# Designing a minibinder for an MmcQ/YjbR family protein

How does a small protein cover a surface that is both oily and polar? This site on a bacterial MmcQ/YjbR family DNA-binding protein mixes aromatic rings and methionines with histidines, lysines and loop backbone. Burying hydrocarbon is generally favorable, but a polar group stripped of water needs a new partner.

The target sequence: MNINDLKNYCLNKKGVYIDFPFDDRTITFKIGSKMFALSDIKTGEEKNLKVNLKCNPELAMDLRNIYEGVIPGWHMNKKHWNSVFLNSDIPINEIFKMIDHSYELVFKSLKKSEKAKIEV

The starting binder, 72 residues long: QLPPLSPEEEARIQARADEMLPEFREVYRSLKRDGIGMSLPGAIMYYVAQQPEVADGEEMGHLKEAILRRLQ

Predicted structure:
């Protein structure tokens, strides 16, 4: 799985857009005013390519115990964010479920006016 | 341009910025240590945007400004 595969999966979700709000290398996938996924587009090696995803704290700990490719969020709030390595021991369908979970958490946290603009 | 805050909202923003500042300093130090060339304002937004209790982009902007002022 490469950065273009990640972009394509995220952009197919309703209301998703790309932004670079922090620097020119951190691609961020957002709905409304909030991000649900972010990645470094200038990763030197594909084996180190990862996406940071929001996660329910109890599930986040479980996933870290199941998969070597799931670690506490790199430079992030470690309770609510995981780093998920795209080319690791994680089946691709499980990576998609983790992306979906992050999207749903962030969608549920949006203000009603922001939710109304997104057709789910 | 951020809309003005009520006195109650302002007090909450300032209190949260005080609470966030030590952890932000640790995050910023680790970003720099690992060669991630985020600017100071960019790193503040990076930190604030990941916090669970931030309501929207306007609150993020107010927190960014409050934290940035404490570092200048």
């Amino acid at each position: 799985m490469n950065i273009n595969d990640l972009k394509n999966y995220c952009l197919n979700k309703k209301g998703v857009y790309i932004d670079f709000p922090f620097d020119d290398r951190t691609i961020t996938f957002k709905i409304g005013s909030k991000m649900f996924a972010l990645s470094d587009i200038k990763t030197g090696e594909e084996k180190n390519l990862k996406v940071n995803l929001k996660c329910n704290p109890e599930l986040a700990m479980d996933l870290r115990n199941i998969y070597e490719g799931v670690i506490p969020g790199w430079h992030m709030n470690k309770k609510h964010w995981n780093s998920v390595f795209l080319n690791s021991d994680i089946p691709i369908n499980e990576i998609f479920k983790m992306i979906d979970h992050s999207y749903e958490l962030v969608f549920k946290s949006l203000k009603k006016s922001e939710k109304a603009k997104i057709e789910v | 341009q951020l809309p003005p805050l009520s006195p109650e909202e302002e007090a909450r923003i300032q209190a949260r910025a005080d609470e966030m500042l030590p952890e932000f300093r640790e995050v910023y130090r680790s970003l720099k240590r690992d060669g991630i060339g985020m600017s100071l304002p960019g790193a503040i937004m990076y930190y604030v945007a990941q916090q669970p209790e931030v309501a929207d982009g306007e609150e993020m902007g107010h927190l960014k400004e409050a934290i940035l002022r404490r570092l200048q």

Every structure and effect here comes from comparing computer predictions of the complex, and nothing is measured. Each round changes the template, meaning the best design so far. Residues belong to the binder unless assigned to the target.

## Round 1: I36H and Q50W

Loop residue Ile36 grazes the target's Asp23 and His75. Gln50, in helix 2, hydrogen-bonds to the target backbone at His75 and Asn77 and lies against its Met76 and Trp81.

The predicted effect on binding is a decrease, so the template stays. No reliable pose emerges. Tryptophan may fit poorly in glutamine's place, but either change could be responsible.

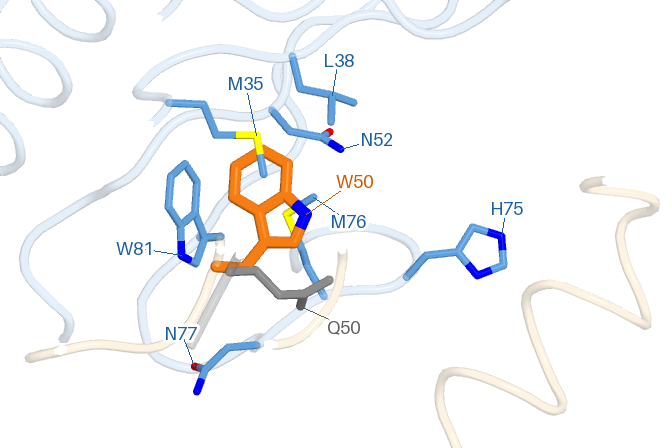
Q50W near the target's His75, Asn77 and Trp81, with the old side chain gray, the new one orange and target residues blue. Each close-up shows one of several predicted models, with close polar atoms joined by dashes; some don't hold up in repeat predictions, and the text doesn't count them.

## Round 2: P52E and D56T

In the loop after helix 2, Pro52 rests on the target's His80, and Asp56 forms a salt bridge with its Lys111.

This variant shows a large loss in predicted affinity and is dropped. Its placement is uncertain. Losing proline's rigidity, the charge pair or both could account for this.

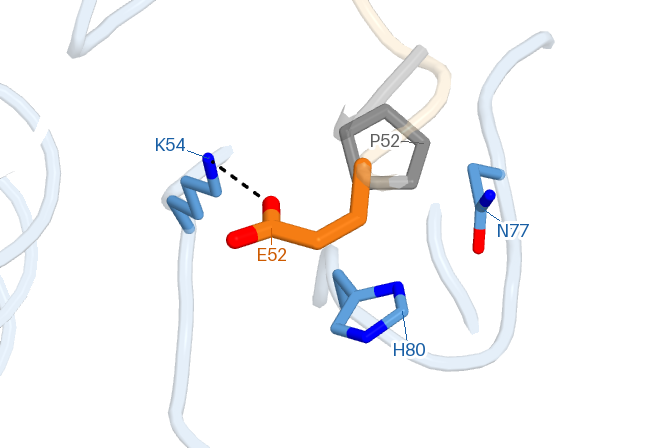
P52E near the target's Lys54, Asn77 and His80.

## Round 3: Y46F and Q50S

Tyr46, in helix 2, lies against the target's Phe22, Leu38 and His75 and hydrogen-bonds to its backbone at Trp74 and His75. Gln50 bonds to the same target loop.

With these changes, the complex is expected to form less readily, and neither is kept. There is no trustworthy pose, but phenylalanine lacks the hydroxyl and serine lacks glutamine's reach, so bonds to that loop probably suffer.

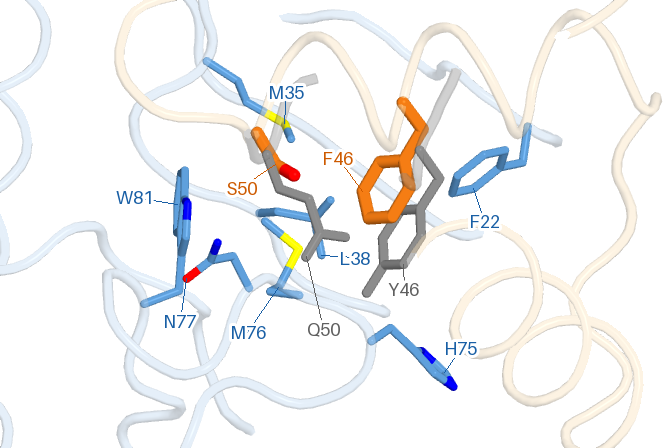
Y46F and Q50S among the target's Phe22, His75, Asn77 and Trp81.

## Round 4: M60Q

Met60, in helix 3, only brushes the target's Ser33 and Lys34.

The prediction is enhanced binding, and M60Q enters the template. Gln60 hydrogen-bonds to the backbone of the target's Ser33, although Tyr46 loses its bond to the target's His75. An amide apparently suits this polar edge better than a thioether does.

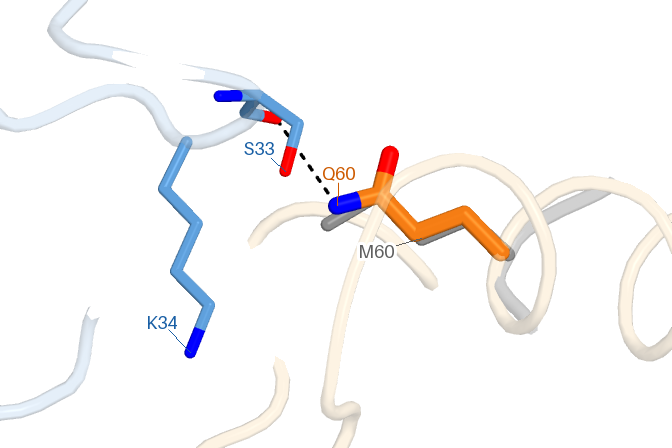
M60Q beside the target's Ser33 and Lys34.

## Round 5: Y46Q and Q50L

Tyr46 currently contacts the target's Phe22, Leu38, His75 and Met76. Gln50 meets the target's Met76 and Trp81 and bonds to its Asn77 backbone.

Computed binding decreases sharply, and the template stands. The binder cannot be placed with confidence. The pair plausibly mismatches both spots, putting an amide among hydrophobic groups and a hydrocarbon beside polar backbone.

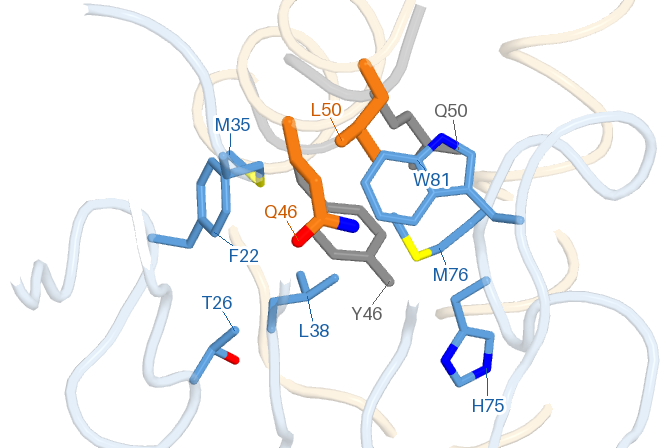
Y46Q and Q50L among the target's Phe22, Leu38, Met76 and Trp81.

## Round 6: Q1S and M45L

Gln1 has no lasting contact with the target, while Met45, in helix 2, leans on the target's Phe22.

The variant gains predicted affinity, and both changes carry forward. Leu45 reaches the target's Pro21 as well as Phe22, and Tyr46 regains its bond to the target's His75 backbone. Ser1 remains unengaged, so leucine's branched shape is the likelier cause, though it is not tested alone.

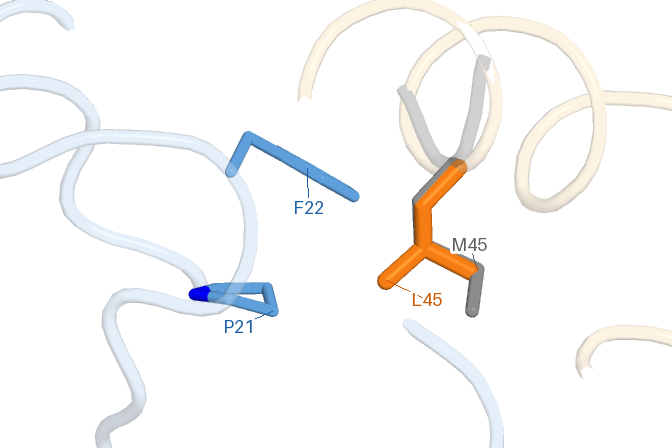
M45L beside the target's Pro21 and Phe22.

## Round 7: Y46F and A49M

Tyr46 touches the target's Phe22, Leu38 and His75, bonding to the backbone of the last. One helical turn along, Ala49 meets the target's Phe22 and Met35.

So changed, the binder is predicted to form its complex more readily, and it becomes the template. Phe46 gives up the hydrogen bond but adds contact with the target's Met76, while Met49 keeps alanine's partners. Together they may fill the hydrophobic patch better, and the hydroxyl looks dispensable here.

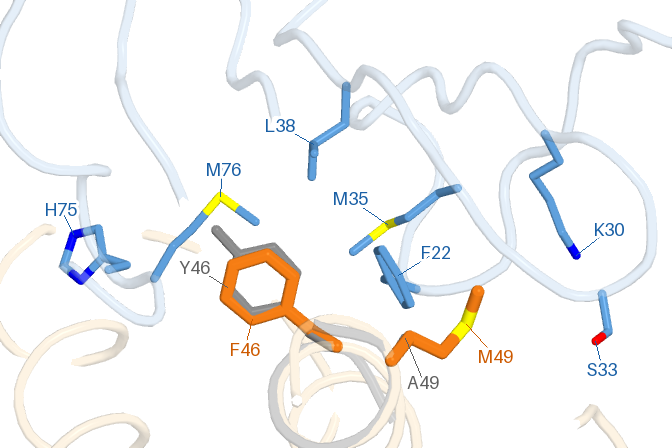
Y46F and A49M among the target's Phe22, Met35, Leu38 and Met76.

## Round 8: S30Q and A55W

Ser30, in helix 1, hydrogen-bonds to the target's His75. Loop residue Ala55 skims the target's Lys34 and Lys111.

The prediction is greatly reduced binding, and both are discarded. Gln30 loses serine's bond, while Trp55 bonds to the target's Lys34 through its own backbone. Glutamine may be too long for its spot, and tryptophan's bulk may add a cost.

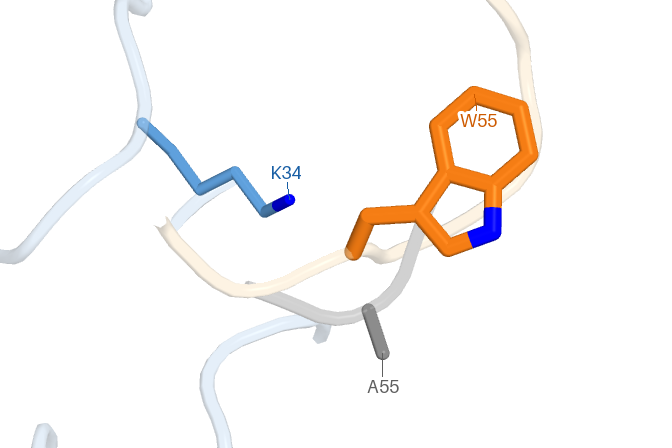
A55W beside the target's Lys34.

## Round 9: I36L and Q50F

Ile36 now rests on the target's His75, and Gln50 bonds to the target backbone at His75 and Asn77.

Modelled binding shows a large decrease, leaving the template unchanged. Leu36 shifts to the target's Trp74. Phe50 nestles among the target's Met35, Leu38, Met76 and Trp81 without hydrogen bonds, and Gln51 and Val54 lose theirs to the target's Asn77 and Lys34. Extra hydrophobic contact seems a poor trade for this polar network.

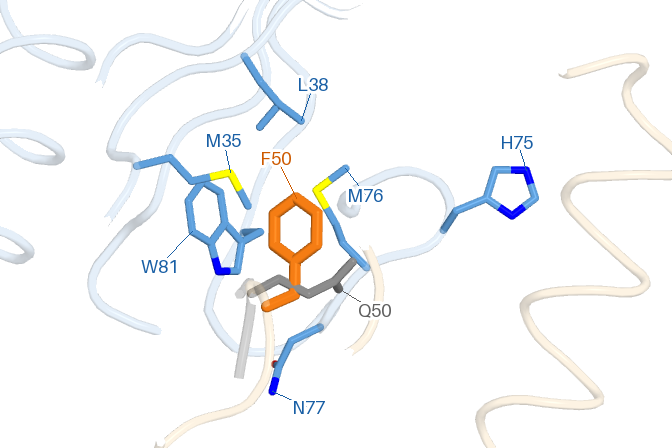
Q50F among the target's Met35, Leu38, Met76 and Trp81.

## Round 10: L31N, M38A and F46P

Leu31, in helix 1, covers the target's His75, and loop residue Met38 covers its Phe22 and Asp23. Phe46 spans the target's Phe22, Leu38, His75 and Met76.

This variant suffers a large loss in computed affinity and is rejected. No dependable pose results. All three changes remove hydrophobic surface, and proline may also distort helix 2.

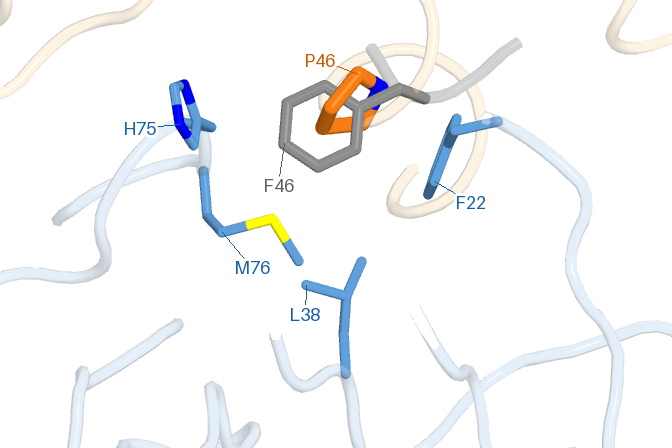
F46P near the target's Phe22, Leu38, His75 and Met76.

## Round 11: L63Q

Leu63, in helix 3, makes no consistent contact with the target.

With glutamine here, the complex is expected to form far less readily, so leucine stays. Gln63 is also off the interface, yet Met38 leaves the target's Asp23 and Asp34 gains a bond to its Trp74. These contacts do not explain so large a drop. Perhaps leucine supports the binder's fold.

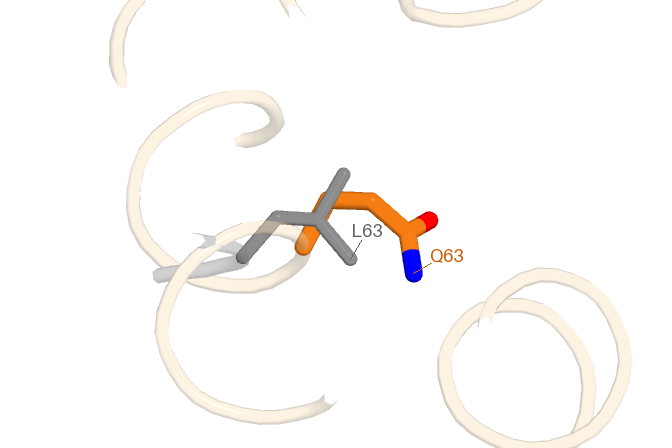
L63Q, with no target residue close enough to be drawn.

## Round 12: I36V, M49A and G57A

Ile36 contacts the target's His75, and Met49 its Phe22 and Met35. The backbone of Gly57, in helix 3, hydrogen-bonds to the target's Ser33.

The predicted verdict is reduced binding, and none is kept. Val36 only grazes its partner, Ala49 meets the same residues with less surface, and Ala57 loses the backbone bond. Any of these could contribute.

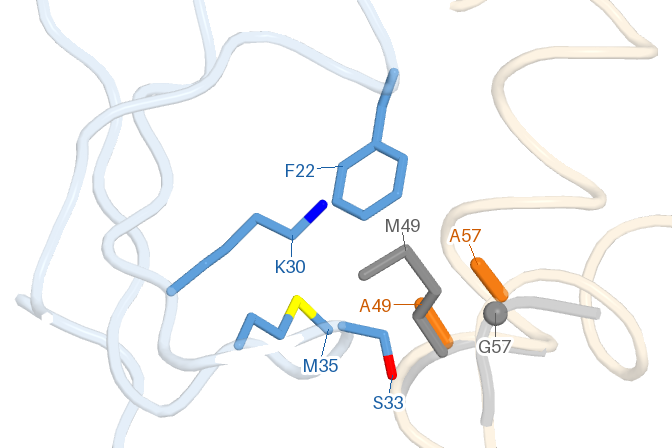
M49A and G57A near the target's Phe22, Ser33 and Met35.

## Round 13: I36S, G61E and R69A

Ile36 lies against the target's His75, whereas Gly61 and Arg69, in helix 3, have no regular target partners.

Predicted binding increases, and all three join the template. None of the new residues holds a target contact, and Gln51 loses its bond to the target's Asn77, so the contacts leave the gain unexplained. A steadier helix 3, or a more negative binder facing the target's lysines, might help.

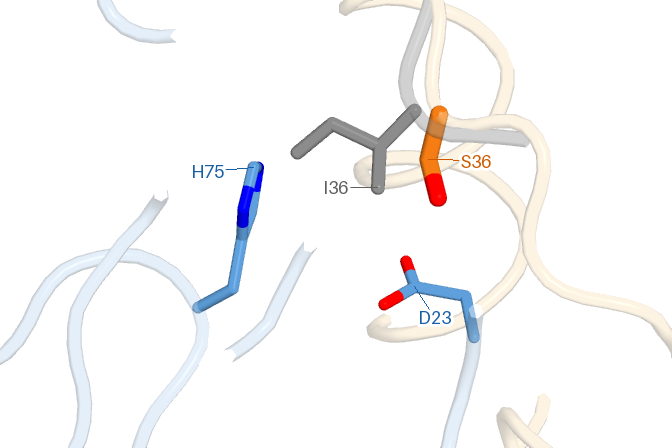
I36S near the target's Asp23 and His75.

## Round 14: V27Q, L31N and G57H

In helix 1, Val27 brushes the target's His75 and Leu31 presses against it. Gly57 bonds to the target's Ser33.

The variant loses a great deal of predicted affinity and is set aside. Gln27 and Asn31 both hydrogen-bond to the target's His75, but Ser30 no longer does. His57 loses glycine's bond, and Gln50 stops packing against the target's Trp81. The new bonds apparently cannot repay the disruption.

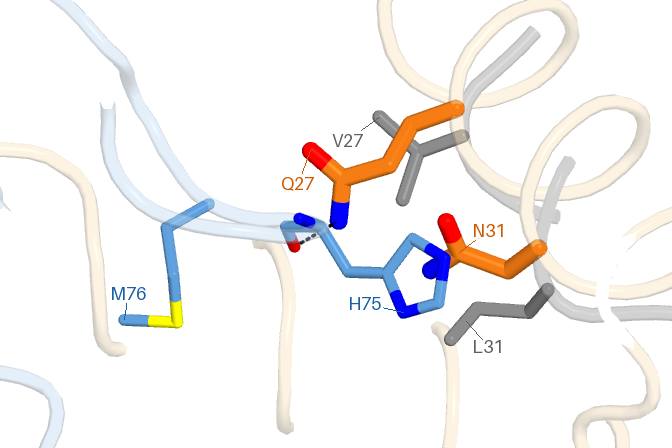
L31N and V27Q beside the target's His75 and Met76.

## Round 15: A55L and G57I

Ala55 lightly touches the target's Lys34 and Lys111, and Gly57 holds its bond to the target's Ser33.

With both enlarged, the complex is predicted to form much less readily, and the template stays. Leu55 merely skims the target's Ser33, Lys34, Lys111 and Glu114. Ile57 loses the backbone bond, as alanine and histidine do, suggesting that a side chain here prevents close approach.

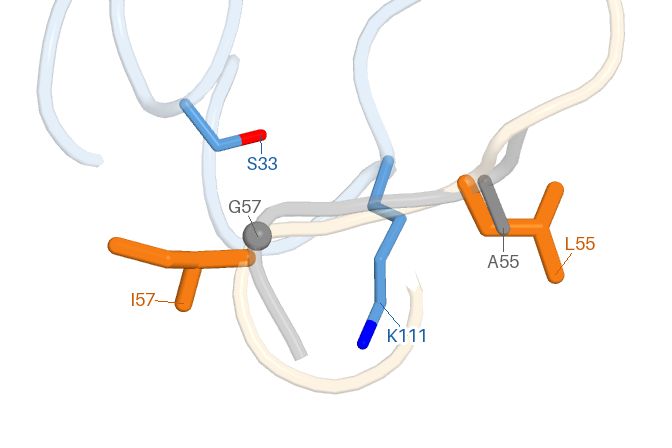
A55L and G57I near the target's Ser33 and Lys111.

## Round 16: A55H

Here Ala55, at the fringe of the target's Lys34 and Lys111, changes alone.

The prediction is about the same binding, so alanine is retained. His55 brushes the same lysines. Val54 loses its backbone bond to the target's Lys34, apparently at little net cost.

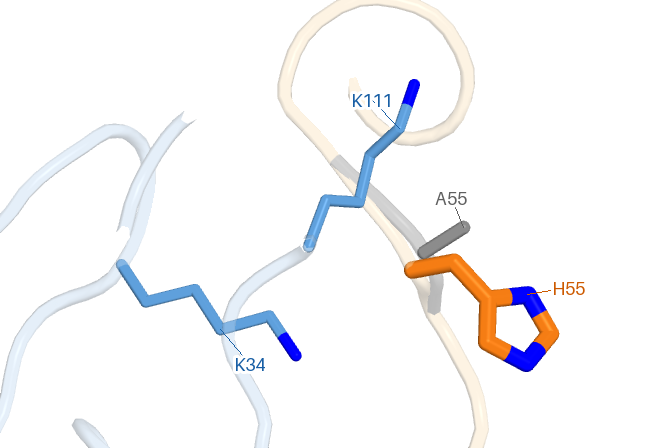
A55H beside the target's Lys34 and Lys111.

## Round 17: A55W

Ala55, still just reaching the target's Lys34 and Lys111, becomes tryptophan without round 8's accompanying S30Q.

The computed effect is a decrease in binding, and the change is dropped. Trp55 makes only glancing contact with the target's Ser33 and Lys34. Its large ring probably finds no pocket on this polar rim, where the smaller histidine is tolerated.

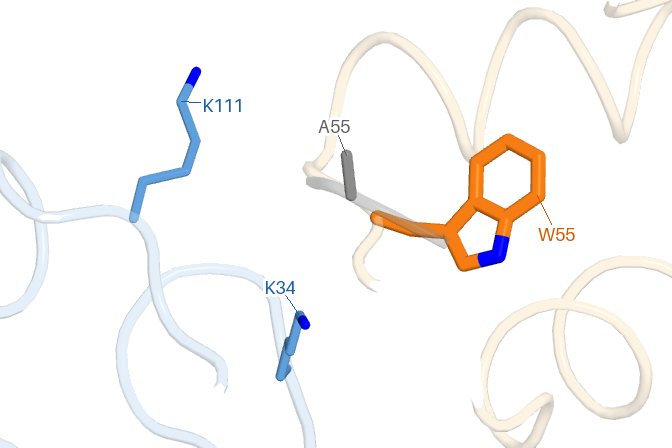
A55W beside the target's Lys34 and Lys111.

## Round 18: Q50L

Gln50 bonds to the target backbone at His75 and Asn77 and lies against its Met76 and Trp81.

This variant shows a large loss in modelled affinity, so glutamine stays. Leu50 contacts the target's Met35, Met76 and Trp81 and keeps a backbone bond to that tryptophan, but the side-chain bonds vanish. Elsewhere, Pro52 leaves the target's His80 and Leu31 picks up its Trp74. Since leucine is similar in size, the missing amide is the likely cause, consistent with every other replacement here.

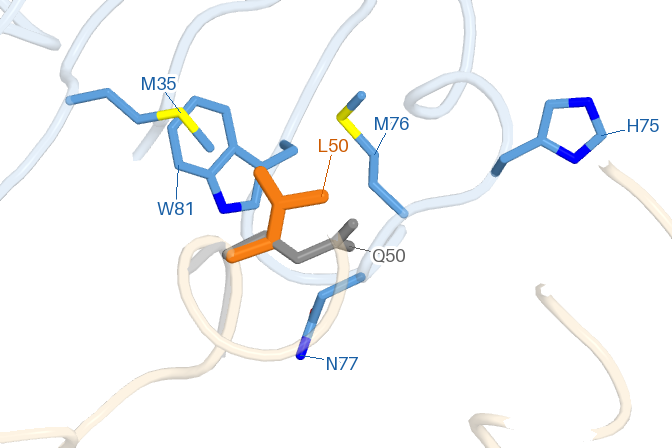
Q50L among the target's Met35, His75, Met76, Asn77 and Trp81.

## The final design

The best design comes from round 13 and carries Q1S, I36S, M45L, Y46F, A49M, M60Q, G61E and R69A. It is predicted to bind far better than the starting binder, with a confidently modelled interface.

Its sequence: SLPPLSPEEEARIQARADEMLPEFREVYRSLKRDGSGMSLPGAILFYVMQQPEVADGEEQEHLKEAILARLQ

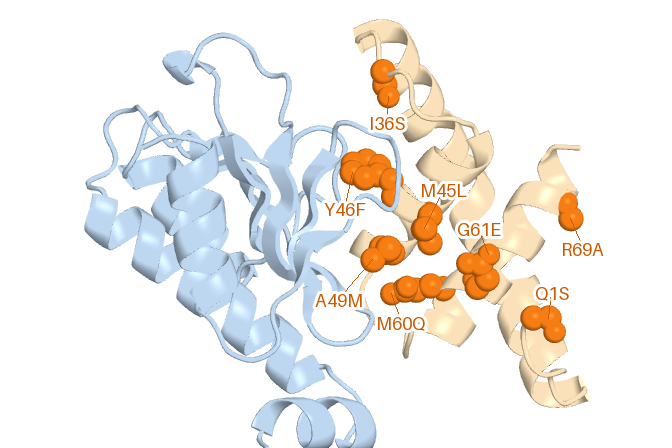
The final complex, with the target pale blue, the binder pale orange and side chains that differ from the start as orange spheres.

## What this target wants

The predictions favor a hydrophobic face on helix 2 beside a precise polar anchor. Leu45, Phe46 and Met49 gather around the target's Phe22, helped by Met38 from the loop. The anchor is Gln50, whose amide pairs with the target backbone at His75 and Asn77.

Around this center, the favored design holds the target's His75 with small polar Ser30, hydrophobic Leu31 and acidic Asp34. It keeps Pro52 on the target's His80 and Asp56 by its Lys111, while Gly57 and Gln60 hydrogen-bond to its Ser33. Of these outer positions, only 60 is tested alone.

The predictions argue against replacing Gln50, even for more hydrophobic contact, and against tryptophan at 55 or glutamine at 63, although the latter lies off the interface. With less certainty, because the changes come in groups, they also disfavor glutamine or proline at 46, asparagine at 31 and a side chain at 57.